# A nanobody against an Activator of Hsp90 ATPase homologue domain

An aspartate on one of the target's helices sits under the starting nanobody's CDR2, while CDR3 reaches into a neighbouring aromatic pocket. The target is an Activator of Hsp90 ATPase homologue 1/2-like C-terminal domain-containing protein from Alphaproteobacteria.

Target sequence: MLARTEKMADDELVIERVFDAPVALVWRIWSDPEHLKRWFGPADFTCPVFELDFREGGTYRAMIHADKYGDSWFGGTFAQIRPNEKIVMSFAWEEGSGETHDTTITVTFAEKDGRTVQRFRQAPFPDVESRDSHYDGWSECLDKGLAYGERLAGEA

Starting nanobody: QVQLQESGGGLVQAGGSLRLSCAASGSILSTFSNGWYRQAPGKEREQVAGISRYGLTYYADSVKGRFTISRDNDTVYLQMNSLKPEDTAVYYCAAKLGIFGIYAPDSDYWGQGTQVTVSS

Backbone model:
């Protein structure tokens, strides 16, 4: 599979991370709410609540917190789950927390030489300002997920 | 308490170039998303360029290929090439703390503006 070499469309974001960890471990940090609560959110945020029915048609609802922003609630529904390969889910902030426009997140995982390439895509955004704001937030969040996943791998 | 100051504006002939700078006091600009906006007389303010915290860039269609935004720790730049009379406006820089689509309405900072005039 080719690495992405083109610029993103104005209404989408794409973020890749490479874990020095097997795909089963990376899958686990996305599929277990006790793991999600430990890494989810941008750099200064914690994730005190992550309710998760991890199956196709299941829902999730979560809250991240930072003193500057307060409690920020979001959620969605899983459209597709292919173990160790793919998650497709909707995403929107709840009224009062942030932008309520529905988007679709697709996360794919591929293992190569004992490492996992995770590709995160979200679209469509209503404008570039919204897209860039989420790009920055997910970049910080996925950096935390990378560090967390590699820390778990080192403990095994 | 972040203060932004634009510089580099002025009068230039069509086809010329200018480089705008936006200096910050009280904070490091790379902890914000940054943008350049312009407002011509009788028109709405429009964003011409942006750079996110992680370096993702945006350009309005009217300036693509001619303008380049860049940033170091304390300064955001707008390189404006192939200037046209239509680029005449007051240019403002902005720094925005909002992230992830989460509401943070009191965290936007704006400069006072610098005039750019492109003569035909």

All structures and binding outcomes here are computed, and none is measured. Numbering is sequential along each chain rather than by an antibody scheme, and edited residues always belong to the binder.

## Trial 1: S52→K

S52, in CDR2, hydrogen-bonds to that aspartate, target D136. With lysine in its place, the design scores below the start, which remains the running best. No reliable pose emerges. Lysine complements the aspartate's charge but is probably too long for this spot.

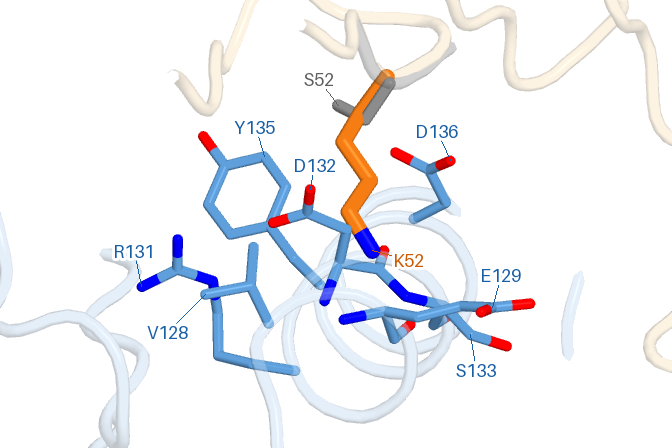
S52→K is overlaid on the earlier pose near target D132 and D136, with the old side chain gray, the new one orange and target residues blue. Throughout, dashed lines are the polar contacts of just the one model drawn; the description keeps to bonds found in a majority of the models.

## Trial 2: L56→D + L97→V

L56 in CDR2 rests against target M8, R131, D132 and Y135. L97 in CDR3 touches target K68 and makes a backbone hydrogen bond to target Y69. The pair scores below the running best, and its placement is uncertain. A carboxylate beside target D132 may be repelled, though the shorter valine could also contribute.

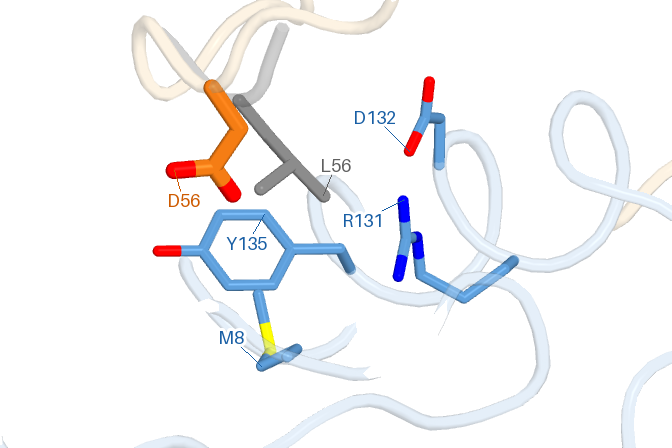
L56→D is overlaid on the earlier pose beside target M8, R131, D132 and Y135.

## Trial 3: S52→P + L56→I + L97→F

The serine bonded to target D136 changes along with the leucines lying on target Y135 and K68. This variant scores below the running best and yields no dependable contacts. Proline removes the serine hydroxyl and constrains the backbone, a plausible cost that cannot be separated from the other edits.

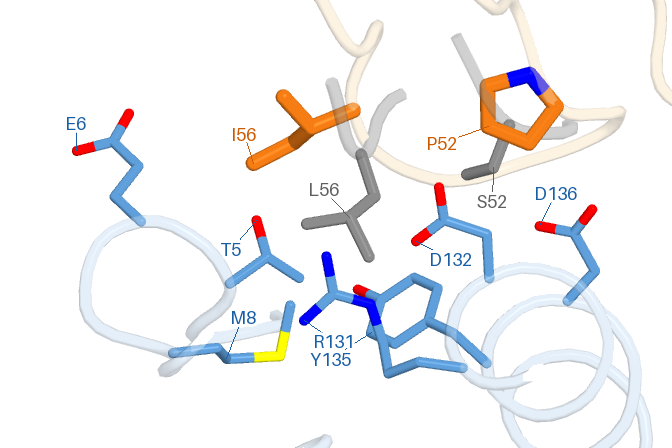
S52→P and L56→I appear with target M8, D132, Y135 and D136.

## Trial 4: G101→Y

G101 in CDR3 hydrogen-bonds through its backbone to target E99 and S133. Tyrosine scores about level with the running best and is not kept.

The ring lies against target E129, S130 and S133, and binder I99 and I102 gain packing. However, the bond to target E99 disappears, as do backbone bonds from binder L97 to target Y69 and from binder F100 to target W93 and H134. The gains and losses may cancel.

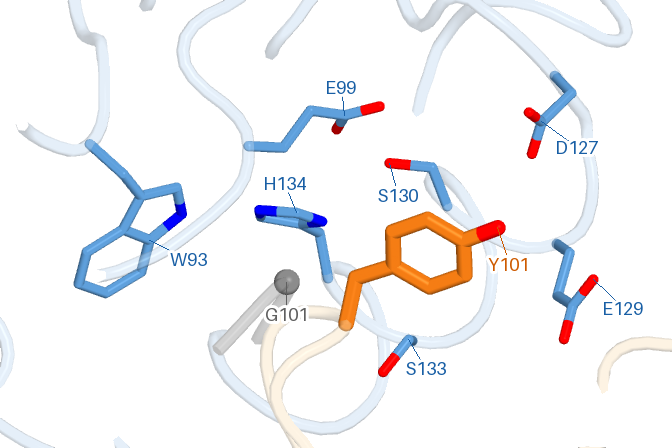
G101→Y is shown among target E99, E129, S130 and S133.

## Trial 5: Y54→A

Y54 in CDR2 covers target Y135, D136, S139 and E140 and hydrogen-bonds to target D143. Alanine scores above the running best and is carried forward.

A54 retains only the packing on target Y135 and D136 and the backbone bond to the latter. The contacts do not explain the gain; perhaps a small side chain sits more comfortably against this helix.

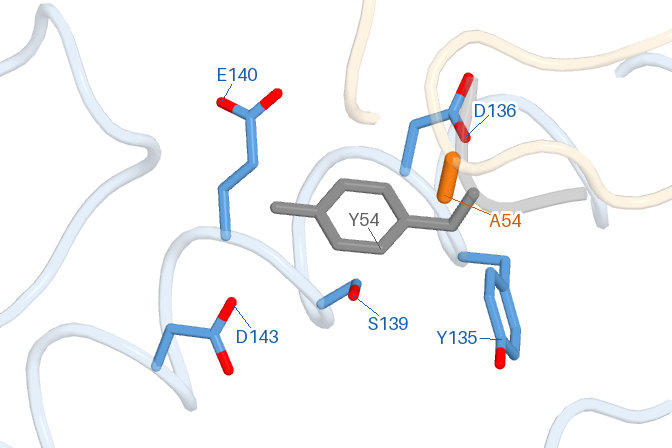
Y54→A faces target Y135, D136, S139, E140 and D143.

## Trial 6: S52→D + F100→T

S52 bonds to target D136. F100 in CDR3 fills the pocket formed by target P42, I64, W93, H134, G137 and W138, with backbone bonds to target W93, S133 and H134. Together the edits score far below the running best, with no trustworthy pose. Aspartate may repel target D136, and threonine probably underfills the pocket.

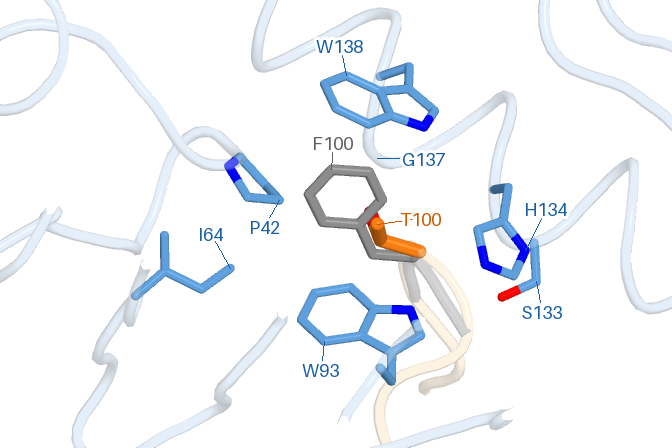
F100→T is drawn with target P42, I64, W93 and W138.

## Trial 7: Y103→F

Y103 in CDR3 lies on target loop residues S97 and G98, bonding backbone to backbone with the former. The variant scores much the same as the running best, so tyrosine stays. F103 preserves those contacts and also touches target G96, suggesting that the hydroxyl adds little.

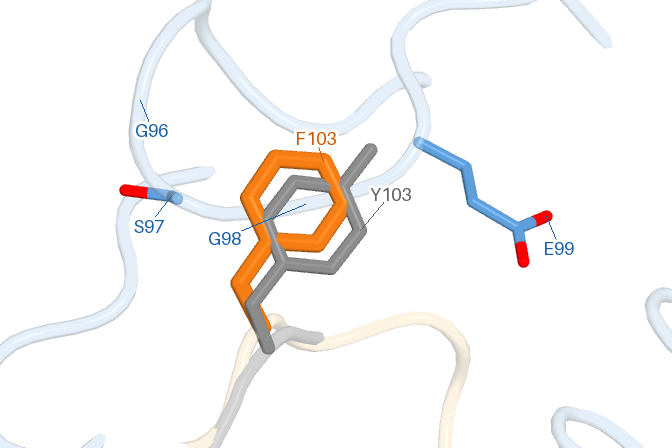
Y103→F lies alongside target G96, S97, G98 and E99.

## Trial 8: F100→L + A104→V

F100 occupies the aromatic pocket, and A104, further along CDR3, touches target Y69. The pair scores on a par with the running best and is not adopted.

L100 loses target I64 and the backbone bond to target H134 but holds the rest of the pocket, while V104 still meets target Y69. Binder I99 and Y103 gain packing. Leucine seems a workable hydrophobic substitute, at least in this pairing.

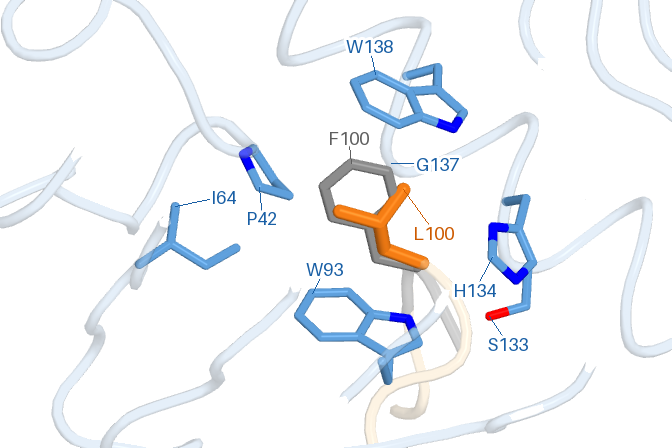
F100→L is shown with target I64, W93, H134 and W138.

## Trial 9: G98→Y + S107→G

In CDR3, G98 only grazes target S133, and S107 has no lasting target contact. The combination scores above the running best, and both edits are kept.

Y98 settles against target E129 and S133, while G107 remains out of contact. Binder R53 gains a salt bridge to target D44, and binder I99 reaches target F45. Packing on target M8 and V128 is lost, along with the salt bridge from binder K96 to target E129. The ring may fill unused space, or the new glycine may ease the loop's turn; neither edit is tested alone.

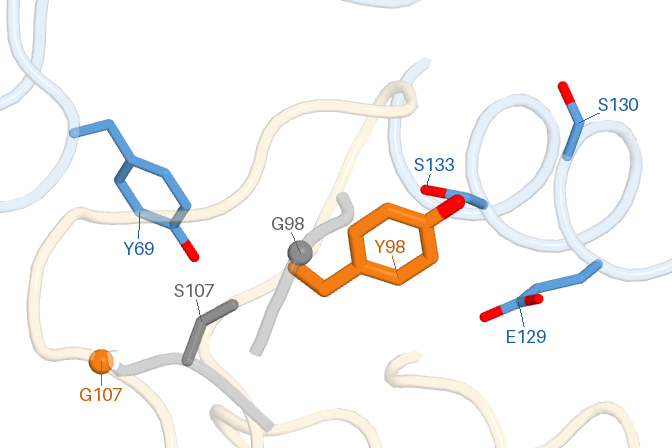
G98→Y and S107→G appear with target Y69, E129 and S133.

## Trial 10: I99→L + F100→P

I99 in CDR3 contacts target P42, F45, Y69, D136 and G137, next to binder F100 in the pocket. The result scores far below the running best and cannot be placed reliably. Proline lacks both the aromatic ring and a backbone amide hydrogen, making it the likelier cause, although leucine's different branching may matter too.

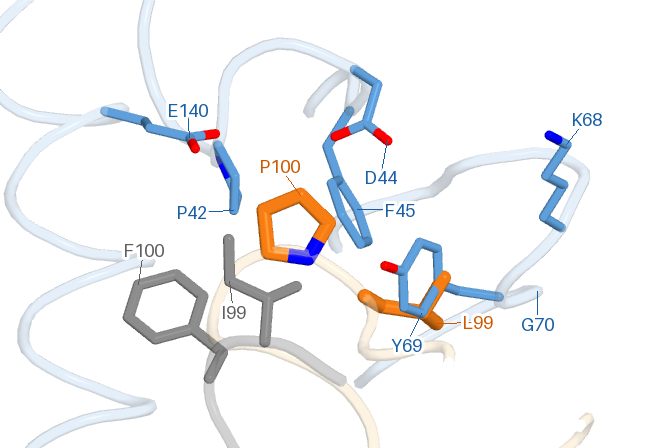
I99→L and F100→P are overlaid on the earlier pose near target P42, F45 and Y69.

## Trial 11: S52→N + R53→P + I102→V

S52 and R53 both bond to target D136, and R53 also forms salt bridges with target D44 and E140. I102 in CDR3 leans on target Y69 and W93. This design scores far below the running best, with its pose unresolved. Proline cannot form those salt bridges and may distort CDR2, but any of the edits could contribute.

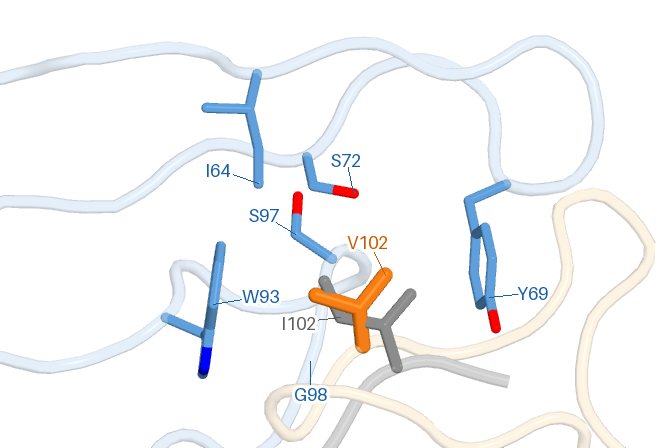
I102→V is drawn beside target Y69, S72 and W93.

## Trial 12: S52→E + Y98→R

S52 bonds to target D136, while Y98 rests on target E129 and S133. The charged replacements score far below the running best, and no convincing complex is predicted. Glutamate probably brings unwelcome bulk and charge to target D136, and arginine may not reproduce the ring's packing.

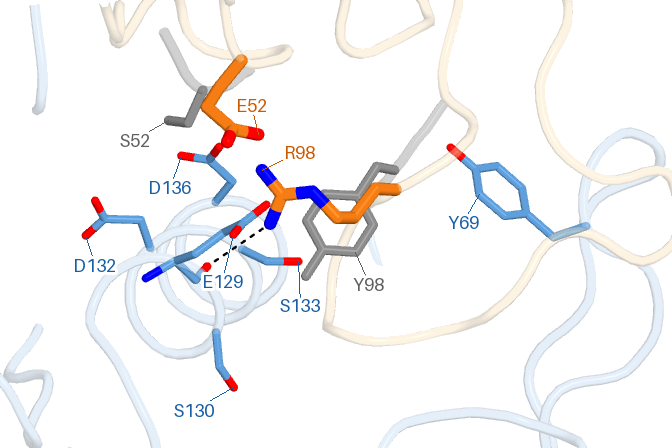
S52→E and Y98→R are shown with target E129, S133 and D136.

## Trial 13: S33→V + I102→L + Y103→K

S33 in CDR1 brushes target D136, and I102 contacts target Y69 and W93. Y103 by now only skims target Y69 and E129. Scoring above the running best, this design replaces it.

L102 keeps target W93 and trades target Y69 for F45 and S72. V33 and K103 hardly meet the target. Binder A104 gains target K68, while binder Y98 loses target E129. A better leucine fit is plausible, but the gain belongs to the edits as a group.

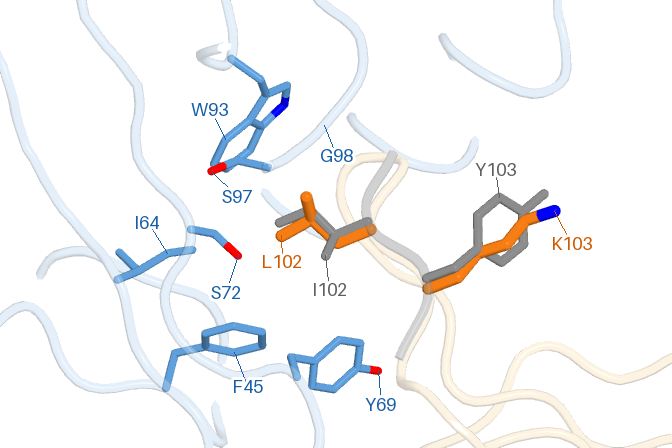
I102→L and Y103→K appear near target F45, Y69, S72 and W93.

## Trial 14: A54→T

A54 sits against target Y135 and D136, with a backbone bond to the aspartate. Threonine scores below the running best, so alanine stays.

T54 adds a hydrogen bond to target D136 but loses target Y135. Elsewhere, binder Y98 and L102 pick up target E129 and Y69, respectively. Since both threonine and tyrosine trail alanine, small size may matter more here than extra hydrogen bonding.

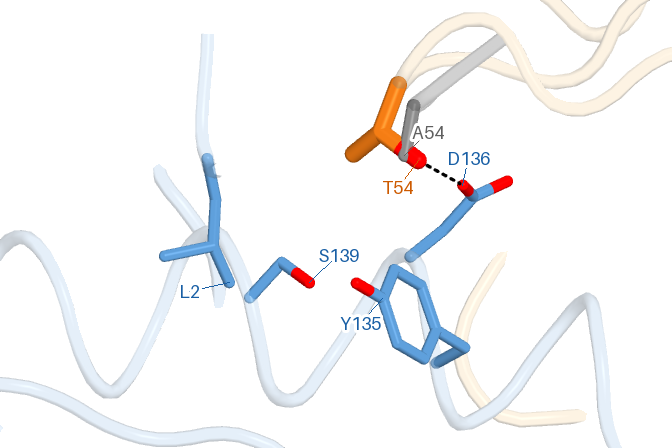
A54→T is shown against target Y135, D136 and S139.

## Trial 15: L97→A + F100→M + A104→W

L97 and A104 both lie on target K68 and Y69, and F100 fills the pocket. The variant scores far below the running best.

A97 scarcely reaches target Y69, whereas W104 keeps its position's partners. M100 loses packing on target I64 and H134 and a backbone bond to target S133. CDR2 gains packing on target M8, V128 and D132, but binder R53 loses target D44 and binder A54 no longer presses on target D136. Thinner CDR3 packing or the bulky tryptophan may shift the whole binder.

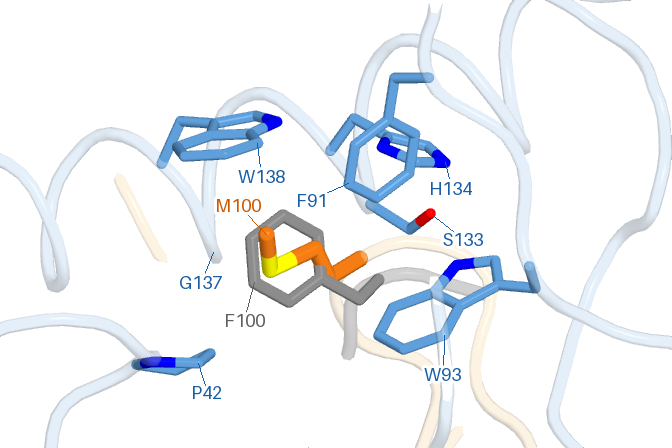
F100→M is drawn with target P42, W93, H134 and W138.

## The final design

The overall best comes from trial 13 and carries S33→V + Y54→A + G98→Y + I102→L + Y103→K + S107→G. It scores far above the start, and its interface is predicted with confidence.

Final nanobody: QVQLQESGGGLVQAGGSLRLSCAASGSILSTFVNGWYRQAPGKEREQVAGISRAGLTYYADSVKGRFTISRDNDTVYLQMNSLKPEDTAVYYCAAKLYIFGLKAPDGDYWGQGTQVTVSS

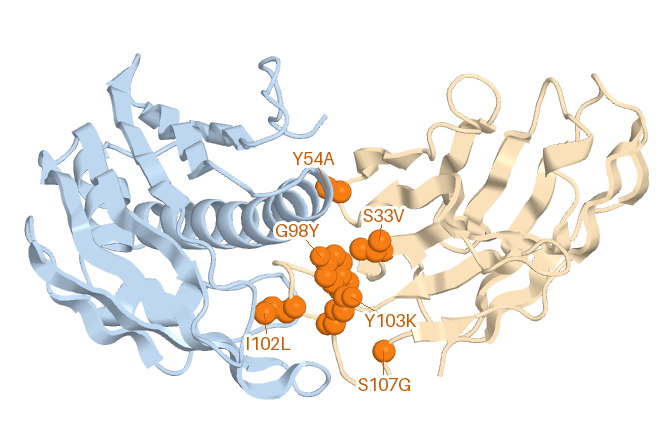
The final complex shows the target in pale blue and the binder in pale orange, with side chains that differ from the start as orange spheres.

## What this target wants from a binder

In CDR2, the predictions favor a compact fit around target D136. Binder S52 supplies a small hydrogen-bonding group, R53 a positive charge for target D44 and E140, and A54 and L56 nonpolar packing on target Y135.

In CDR3, they favor hydrophobic side chains on a backbone free to hydrogen-bond. Binder F100 fills the pocket at target W93 and W138, where leucine also appears tolerated. Binder I99 and L102 flank it, and L97 and A104 cover target K68 and Y69. Binder Y98, against target S133, is favored together with G107, and L102 together with V33 and K103.

The predictions disfavor lysine at binder position 52 and tyrosine or threonine at 54. With less certainty, because the edits come in combinations, they also disfavor acidic residues at 52 or 56, proline at 52, 53 or 100, threonine or methionine at 100, and shorter side chains at 97. Added contacts alone do not ensure better predicted binding.